# Designing a nanobody against an AsnC/Lrp ligand binding domain protein

The target is the transcription regulator AsnC/Lrp ligand binding domain-containing protein from Actinomycetes.

Target sequence, possibly one domain of the protein: MITAIVMIHAEAARIPETAQALADLEGVAEVYSCAGDVDLIAVVRVRDHEQIAEVVTQRINKTAGVLRTDTHIAFKSYARADVEAGFSIGE

Starting nanobody, numbered sequentially along the chain: QVQLQESGGGLVQAGGSLRLSCAASGSIFSNDYMGWYRQAPGKQREFVAISSGGGSESAGSVKGRFTISRDNAKNTVYLQMNSLEPEDTAVYYCNVFTNTAYYWGQGTQVTVSA

In silico complex, binder last:
């Protein structure tokens, strides 16, 4: 699975409708309404890098209420190492 | 709009090297994504490498043999391909991803003979 984090500026009057429309899109796993500079953050999860651009340019960017996007393709994820798994594996 | 022109493909013997180039015309910023994909006959197009201003990533199958690099002043991305194997035979496509659009080149053929 490949992950991208998409920062979204959206029309203020339609943010809830825009957020729900984005969440219903294929390839969009989660959508968060945010305080701060961006209005929404979408988490895109797909099987390959080519699909990120398809989701962003053909689905997210074409959703009513989306004004601008900025996509951050995740190259590597880091999670809290499970203490049991780390000790058990012994790396 | 962005137009992409690949060059540097050709026929090479196994173990050899090639350097692909892709020049982009139009407005591209250093934090836009430039990269390489490839498609062998009868197979799905697959990721090879990608670069953005802060870093790069390569597919596991080519890591250590292929190196992506970028000249932002010329809007050009390169793929240095070393230790080529017959399995690397494919059409190699340049690609640009901006915030608003996704662009493909026409492709350049790389053929690696045994």
């Amino acid at each position: 699975m490949i992950t991208a984090i998409v920062m979204i500026h959206a029309e203020a009057a339609r943010i809830p409708e825009t957020a729900q429309a984005l969440a219903d899109l294929e390839g969009v796993a989660e959508v968060y309404s945010c305080a701060g500079d961006v209005d929404l953050i979408a988490v895109v999860r797909v099987r390959d890098h080519e699909q990120i651009a398809e989701v962003v340019t053909q689905r997210i960017n074409k959703t009513a209420g989306v004004l601008r996007t900025d996509t951050h393709i995740a190259f590597k994820s880091y999670a809290r190492a499970d203490v049991e798994a780390g000790f058990s594996i012994g790396e | 709009q962005v137009q992409l022109q690949e060059s540097g493909g050709g026929l090479v013997q196994a173990g050899g090297s090639l350097r692909l180039s892709c020049a982009a015309s139009g407005s591209i910023f250093s934090n836009d994504y430039m990269g390489w994909y490839r498609q062998a006959p009868g197979k799905q197009r697959e990721f090879v490498a990608i670069s953005s201003g802060g870093g790069s990533e390569s597919a596991g199958s080519v890591k250590g043999r292929f190196t992506i690099s970028r000249d932002n002043a010329k809007n050009t991305v390169y793929l240095q391909m070393n230790s080529l194997e017959p399995e690397d035979t494919a059409v190699y496509y340049c690609n640009v991803f901006t915030n608003t659009a996704y662009y493909w080149g026409q492709g350049t053929q790389v053929t690696v003979s045994a």

All structures and binding outcomes here are computed predictions, and none has been checked by experiment.

## The CDR loops along the target's helix and strand

Trial 1 combines p.Phe97Gln and p.Tyr102Lys in the binder's CDR3, and computed binding goes down sharply. In the starting design, Phe97 rests against target Ala53, Val56, Thr57 and Thr71, while binder Tyr102 also covers Ala53. With both rings replaced by flexible polar chains, no reliable pose emerges, probably because nonpolar packing is lost.

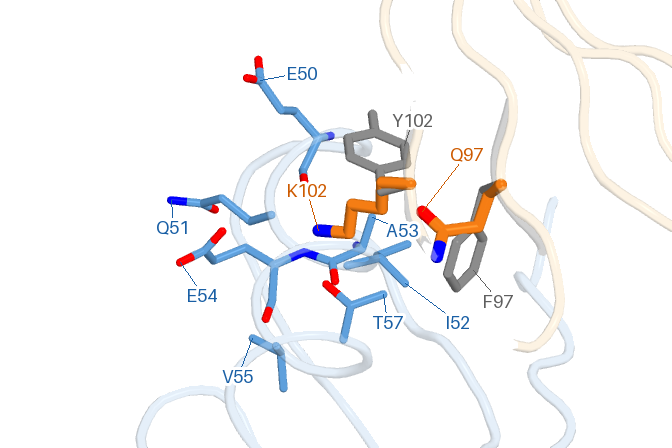
Mutations p.Phe97Gln and p.Tyr102Lys are overlaid on the earlier pose near target Ala53 and Thr57, with old side chains gray, new ones orange and target residues blue. The close-ups each come from a single predicted structure, whose polar contacts are dashed; the discussion ignores those that don't recur across predictions.

Trial 2 pairs p.Gly55Ser in CDR2 with p.Asn99Ser in CDR3 and is predicted to bind far worse. Binder Gly55 only grazes target Phe75, whereas Asn99 hydrogen-bonds to the backbone of target Thr69 and Thr71 and makes a backbone hydrogen bond to target Asn61. Serine may be too short to reach the strand, but the variant cannot be placed with confidence.

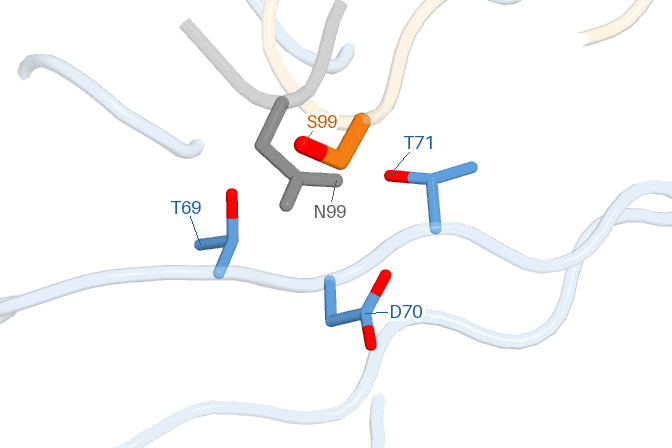
Mutation p.Asn99Ser is shown beside target Thr69, Asp70 and Thr71.

In trial 3, p.Phe97Lys alone greatly reduces predicted binding. The ring that spans the target's helix and strand is gone, and no dependable pose remains. Burying a charge beside target Ala53 and Val56 is likely costly.

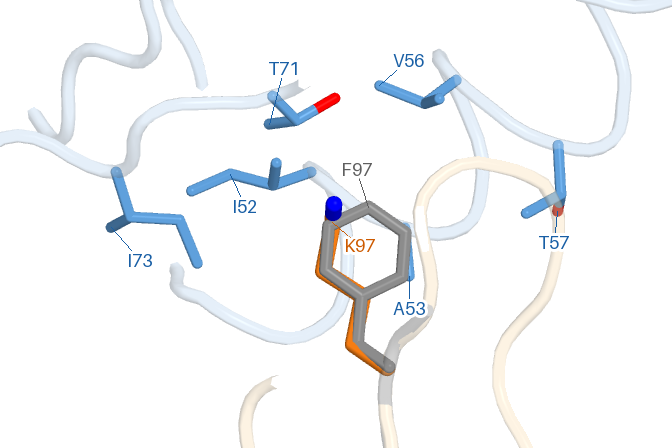
Mutation p.Phe97Lys is overlaid on the earlier pose near target Ala53, Val56 and Thr71.

Trial 4, p.Gly55Leu with p.Asn99Tyr, is strongly disfavored by the calculation. The pose is uncertain. A bulky ring probably cannot reproduce the small amide's hydrogen bonds to the target strand, although the leucine may also contribute.

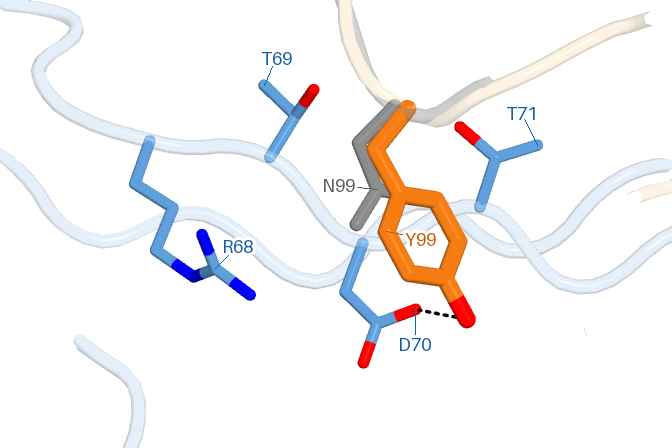
Mutation p.Asn99Tyr faces target Arg68 through Thr71.

Trial 5 introduces p.Asn31Arg in CDR1 and p.Asn99Asp, and predicted binding is improved. Binder Asn31 has no steady contact, but Arg31 forms a salt bridge with target Asp70. Binder Asp99, similar in shape to asparagine, keeps the link to target Asn61 and hydrogen-bonds to target Thr71 and the Asp70 backbone. Its charge lies near that of Asp70, a repulsion the arginine may offset. The pair shares the credit and enters the parent sequence, the running best on which each trial builds.

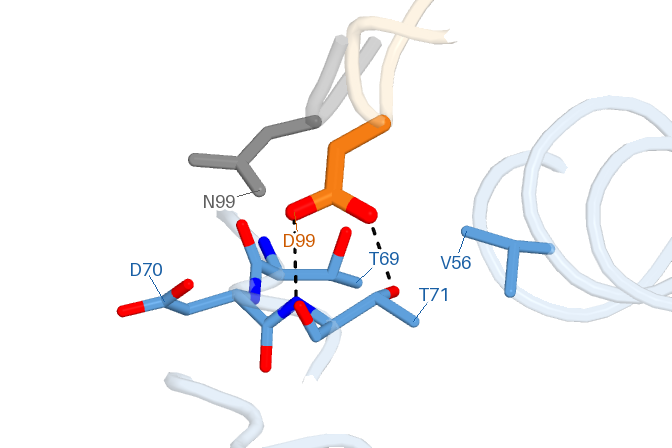
Mutation p.Asn99Asp appears with target Val56, Thr69, Asp70 and Thr71.

With p.Asp99Met and p.Ala101His in trial 6, computed binding drops steeply. Binder Ala101 only brushes target Thr57, so the likelier cause is that methionine cannot replace aspartate's hydrogen bonds. There is no trustworthy pose to confirm this.

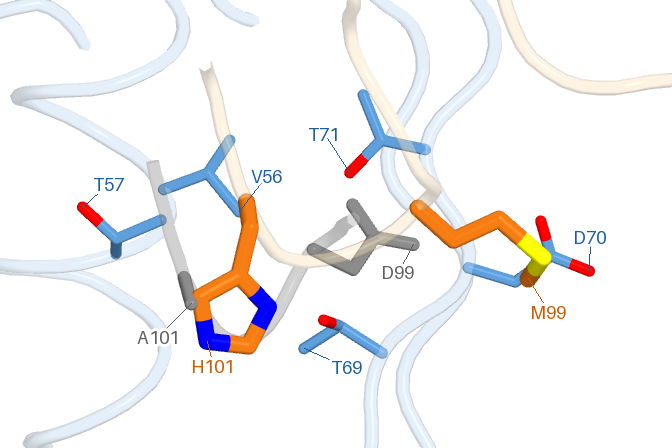
Mutations p.Asp99Met and p.Ala101His lie near target Thr57, Asp70 and Thr71.

Trial 7 combines the reversion p.Arg31Asn with p.Tyr102Gly and is predicted to bind much worse. The binder gives up both the charge that pairs with target Asp70 and the side chain that covers target Ala53. Either loss, or glycine's flexibility, could explain why no clear pose results.

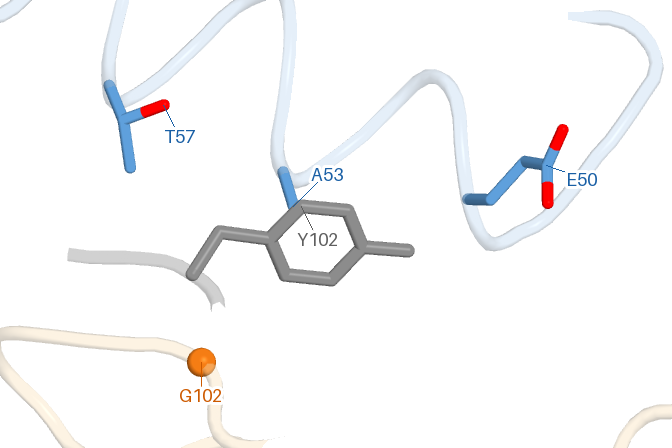
Mutation p.Tyr102Gly is drawn with target Glu50, Ala53 and Thr57.

Trial 8 applies p.Tyr33Phe in CDR1 and p.Asp99Gly, which the calculation heavily disfavors. Binder Tyr33 hydrogen-bonds to the backbone of target Thr71 and Ile73. Deleting its hydroxyl along with the Asp99 carboxylate presumably releases the strand, and the binder's placement becomes unreliable.

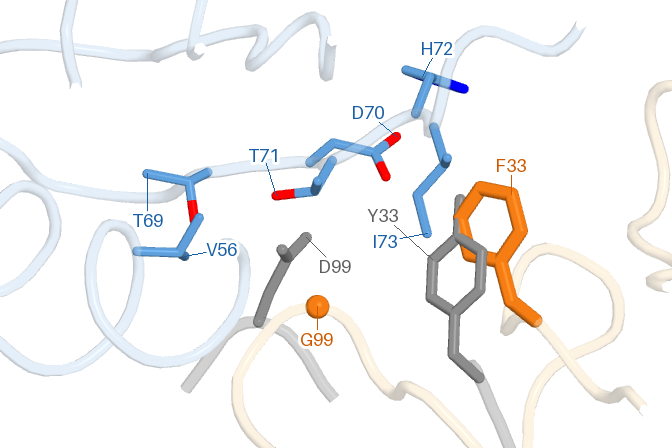
Mutations p.Asp99Gly and p.Tyr33Phe are shown along target Thr69 through Ile73.

In trial 9, p.Phe97Tyr sends computed binding far down. One added hydroxyl is enough to leave no convincing pose. The site around target Val56 and Thr71 seems to lack either room or a partner for it.

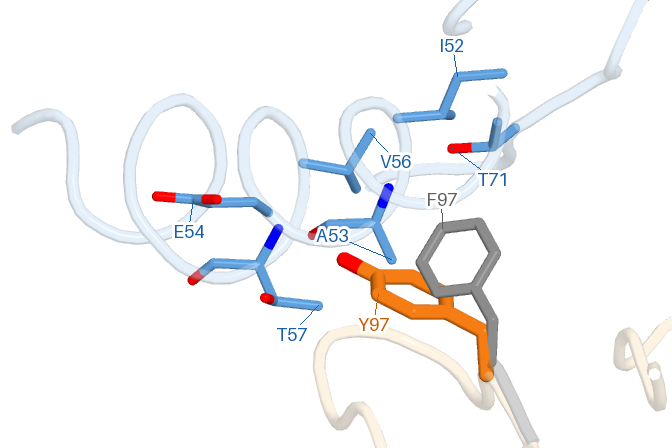
Mutation p.Phe97Tyr is overlaid on the earlier pose beside target Ala53, Val56 and Thr71.

Trial 10 tests p.Tyr33Thr, and predicted binding is reduced. Threonine still touches target Ile73, but the hydrogen bonds to the backbone of Thr71 and Ile73 vanish, as does the bond from binder Asp99 to the target Asp70 backbone. Binder Ile50 gains contact with Ile73, which apparently cannot make up for tyrosine's reach.

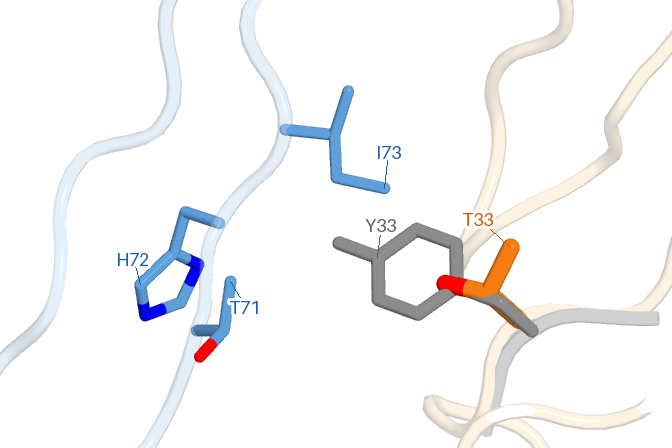
Mutation p.Tyr33Thr sits opposite target Thr71, His72 and Ile73.

## Around target Ala53 and the neighboring loop contacts

Trial 11, p.Tyr102Leu, is predicted to bind better. Leucine lies against target Ala53 just as tyrosine does, and binder Asp99 loses its hydrogen bond to the target Asp70 backbone, so the contacts do not explain the gain. A branched aliphatic group may simply fit the helix surface more comfortably. Leu102 joins the parent sequence.

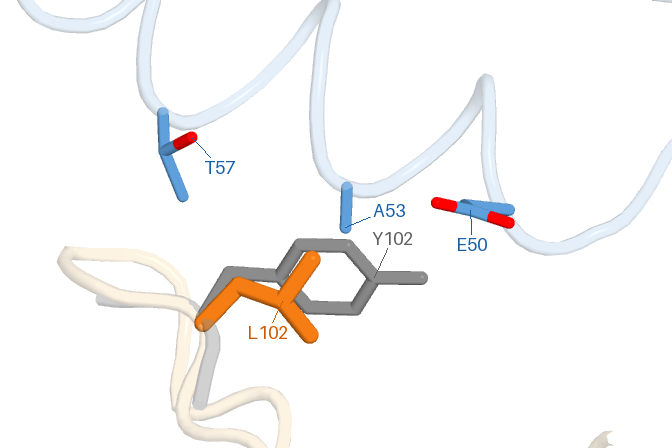
Mutation p.Tyr102Leu appears beside target Glu50, Ala53 and Thr57.

Trial 12 brings together p.Arg31Tyr and p.Phe97Tyr, and predicted binding is greatly reduced. In this parent sequence, binder Arg31 has only marginal contact with target Asp70. The variant has no credible pose, and trial 9 suggests that Tyr97 is enough to account for that.

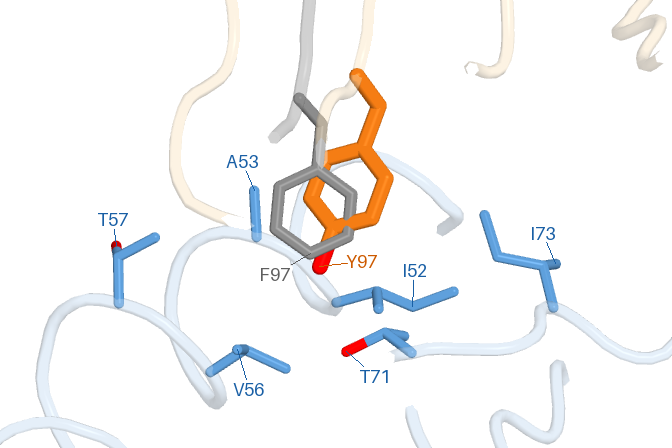
Mutation p.Phe97Tyr is seen among target Ala53, Val56, Thr57 and Thr71.

With p.Leu102Phe in trial 13, computed binding goes down. Contact with target Ala53 persists. Both phenylalanine and tyrosine trail leucine here, which points to the ring's size or shape as the drawback, more than tyrosine's hydroxyl.

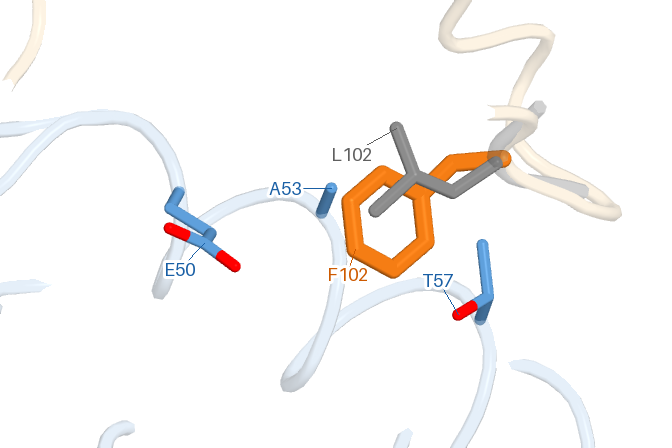
Mutation p.Leu102Phe faces target Glu50, Ala53 and Thr57.

Trial 14 makes p.Ser56Gly in CDR2 and leaves predicted binding essentially unchanged. Either residue merely skims target Phe75, so the serine side chain seems to contribute little. The parent sequence keeps Ser56.

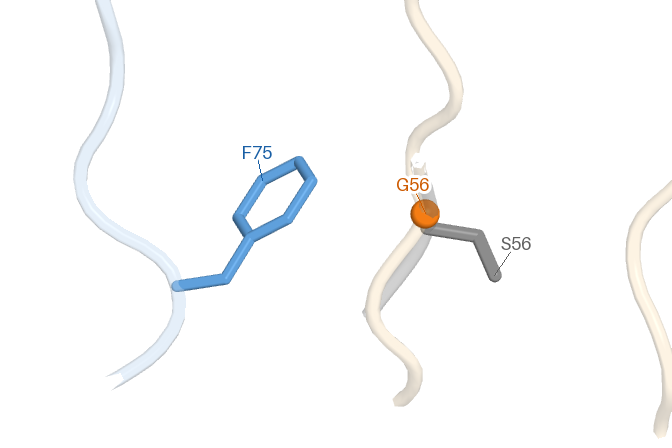
Mutation p.Ser56Gly is shown near target Phe75.

In trial 15, p.Leu102Ile is predicted to bind about as well as the parent sequence. Isoleucine reaches target Thr57 as well as Ala53, and binder Glu57 gains a hydrogen bond to target His49. The added contacts bring no clear benefit, but the result fits a preference for branched aliphatic side chains. Leucine stays.

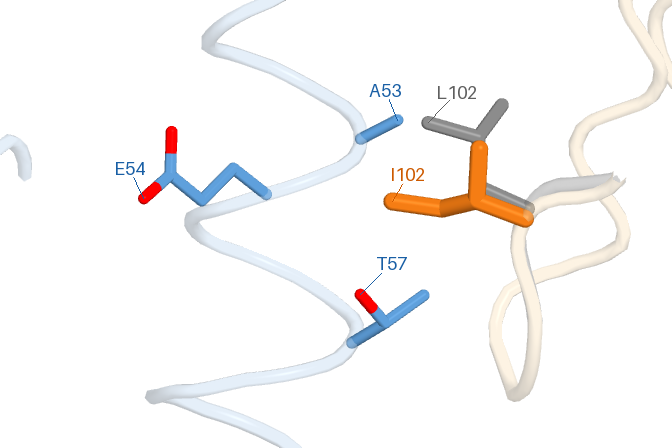
Mutation p.Leu102Ile is drawn with target Ala53, Glu54 and Thr57.

Trial 16, p.Asp99Glu with p.Ala101Pro, is strongly disfavored by the calculation. In the parent sequence, binder Asp99 hydrogen-bonds to target Thr69 and Thr71, whereas the variant has no reliable pose. Glutamate keeps the charge but may overshoot those partners, and proline may distort CDR3. The two effects cannot be separated.

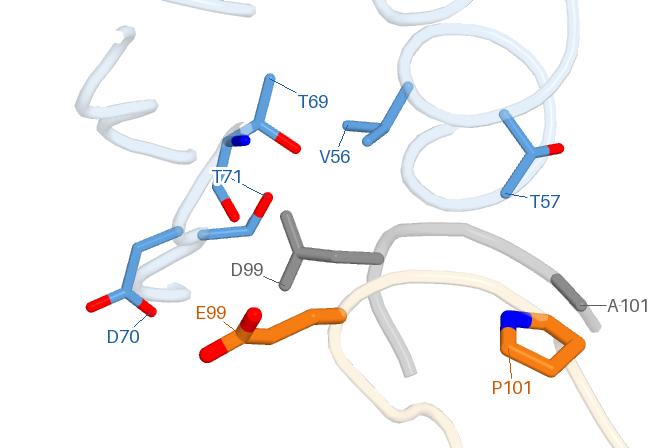
Mutations p.Asp99Glu and p.Ala101Pro lie beside target Thr57, Thr69 and Thr71.

Trial 17 introduces p.Phe97Trp, and computed binding falls sharply. Tryptophan is aromatic and largely nonpolar, yet the complex can no longer be modelled confidently. Together with the other substitutions here, this suggests that target Ala53, Val56, Thr57 and Thr71 form a snug site that resists both polarity and extra bulk.

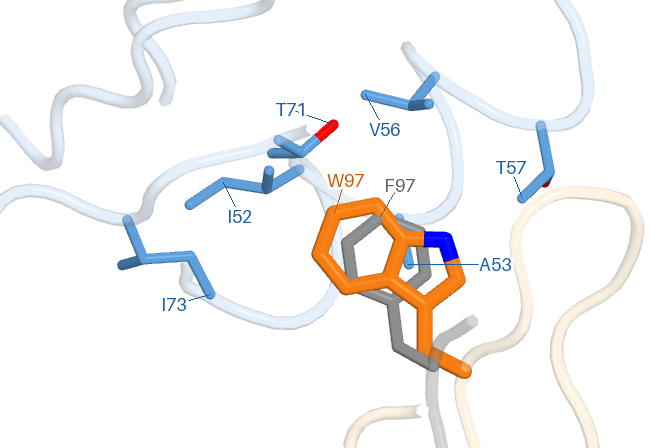
Mutation p.Phe97Trp appears among target Ala53, Val56, Thr57 and Thr71.

## CDR2 and target Phe75

In trial 18, p.Gly55Arg improves predicted binding. Arginine, like glycine, hardly touches target Phe75, and no new contact explains the result. The gain does show that this position can take a large side chain, hinting that the losses in trials 2 and 4 stem from position 99. Arg55 is carried into the parent sequence.

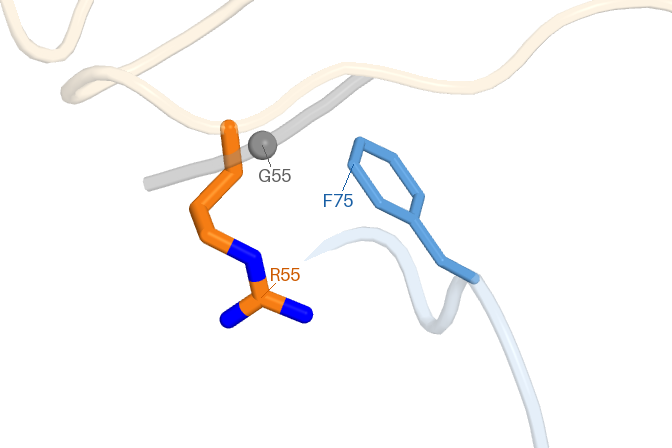
Mutation p.Gly55Arg is shown with target Phe75.

Trial 19 tests p.Glu57Met, and computed binding stays about level. Methionine retains glutamate's contact with target Phe75 and also leans on target His49. The negative charge therefore appears dispensable, but the mutation is not kept.

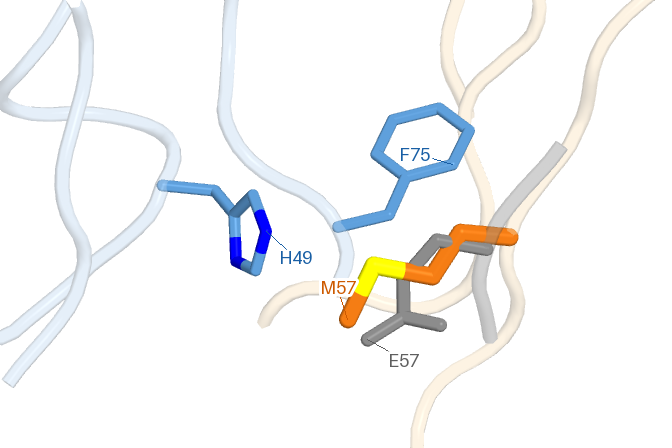
Mutation p.Glu57Met sits near target His49 and Phe75.

## The interface as a whole

The best design carries p.Asn31Arg, p.Gly55Arg, p.Asn99Asp and p.Tyr102Leu. It is predicted to bind far better than the start, and its interface is modelled with confidence.

Final sequence: QVQLQESGGGLVQAGGSLRLSCAASGSIFSRDYMGWYRQAPGKQREFVAISSGGRSESAGSVKGRFTISRDNAKNTVYLQMNSLEPEDTAVYYCNVFTDTALYWGQGTQVTVSA

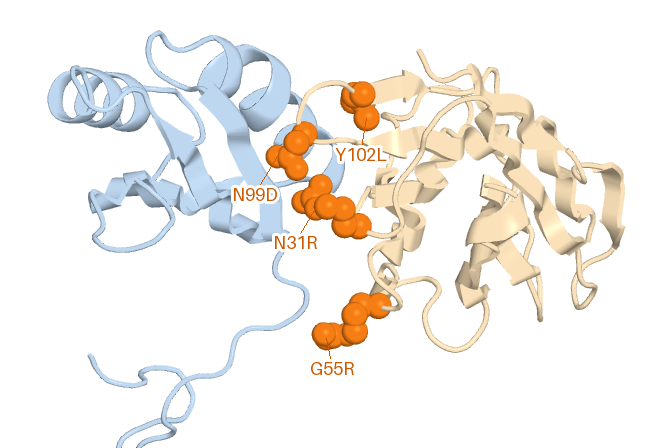
The final complex shows the target in pale blue and the binder in pale orange, with side chains that differ from the start as orange spheres.

The predictions favor a binder that covers the target's helix with closely fitted nonpolar groups and hydrogen-bonds to its strand. On the helix, that means phenylalanine at binder position 97, where lysine, tyrosine and tryptophan are each strongly disfavored, and leucine or isoleucine at 102 in preference to a ring.

Along the strand, the calculation favors tyrosine at binder position 33 and a short polar group at 99, either asparagine or, together with Arg31, aspartate. Every other residue tried at 99 accompanies a large predicted loss, though always alongside a second mutation. The Arg31 salt bridge does not persist in the final model, so its own value is uncertain.

In CDR2, arginine is favored at 55, while 56 and 57 tolerate the changes tried. Several modelled contacts remain untested: binder Ile50 with target Phe75, framework Phe47 with target His49, and framework Tyr37, Trp104 and the salt-bridging Arg45 with target Glu50. Above all, the predictions argue against enlarging or polarizing binder Phe97 and against removing the side chains that hydrogen-bond to the target strand.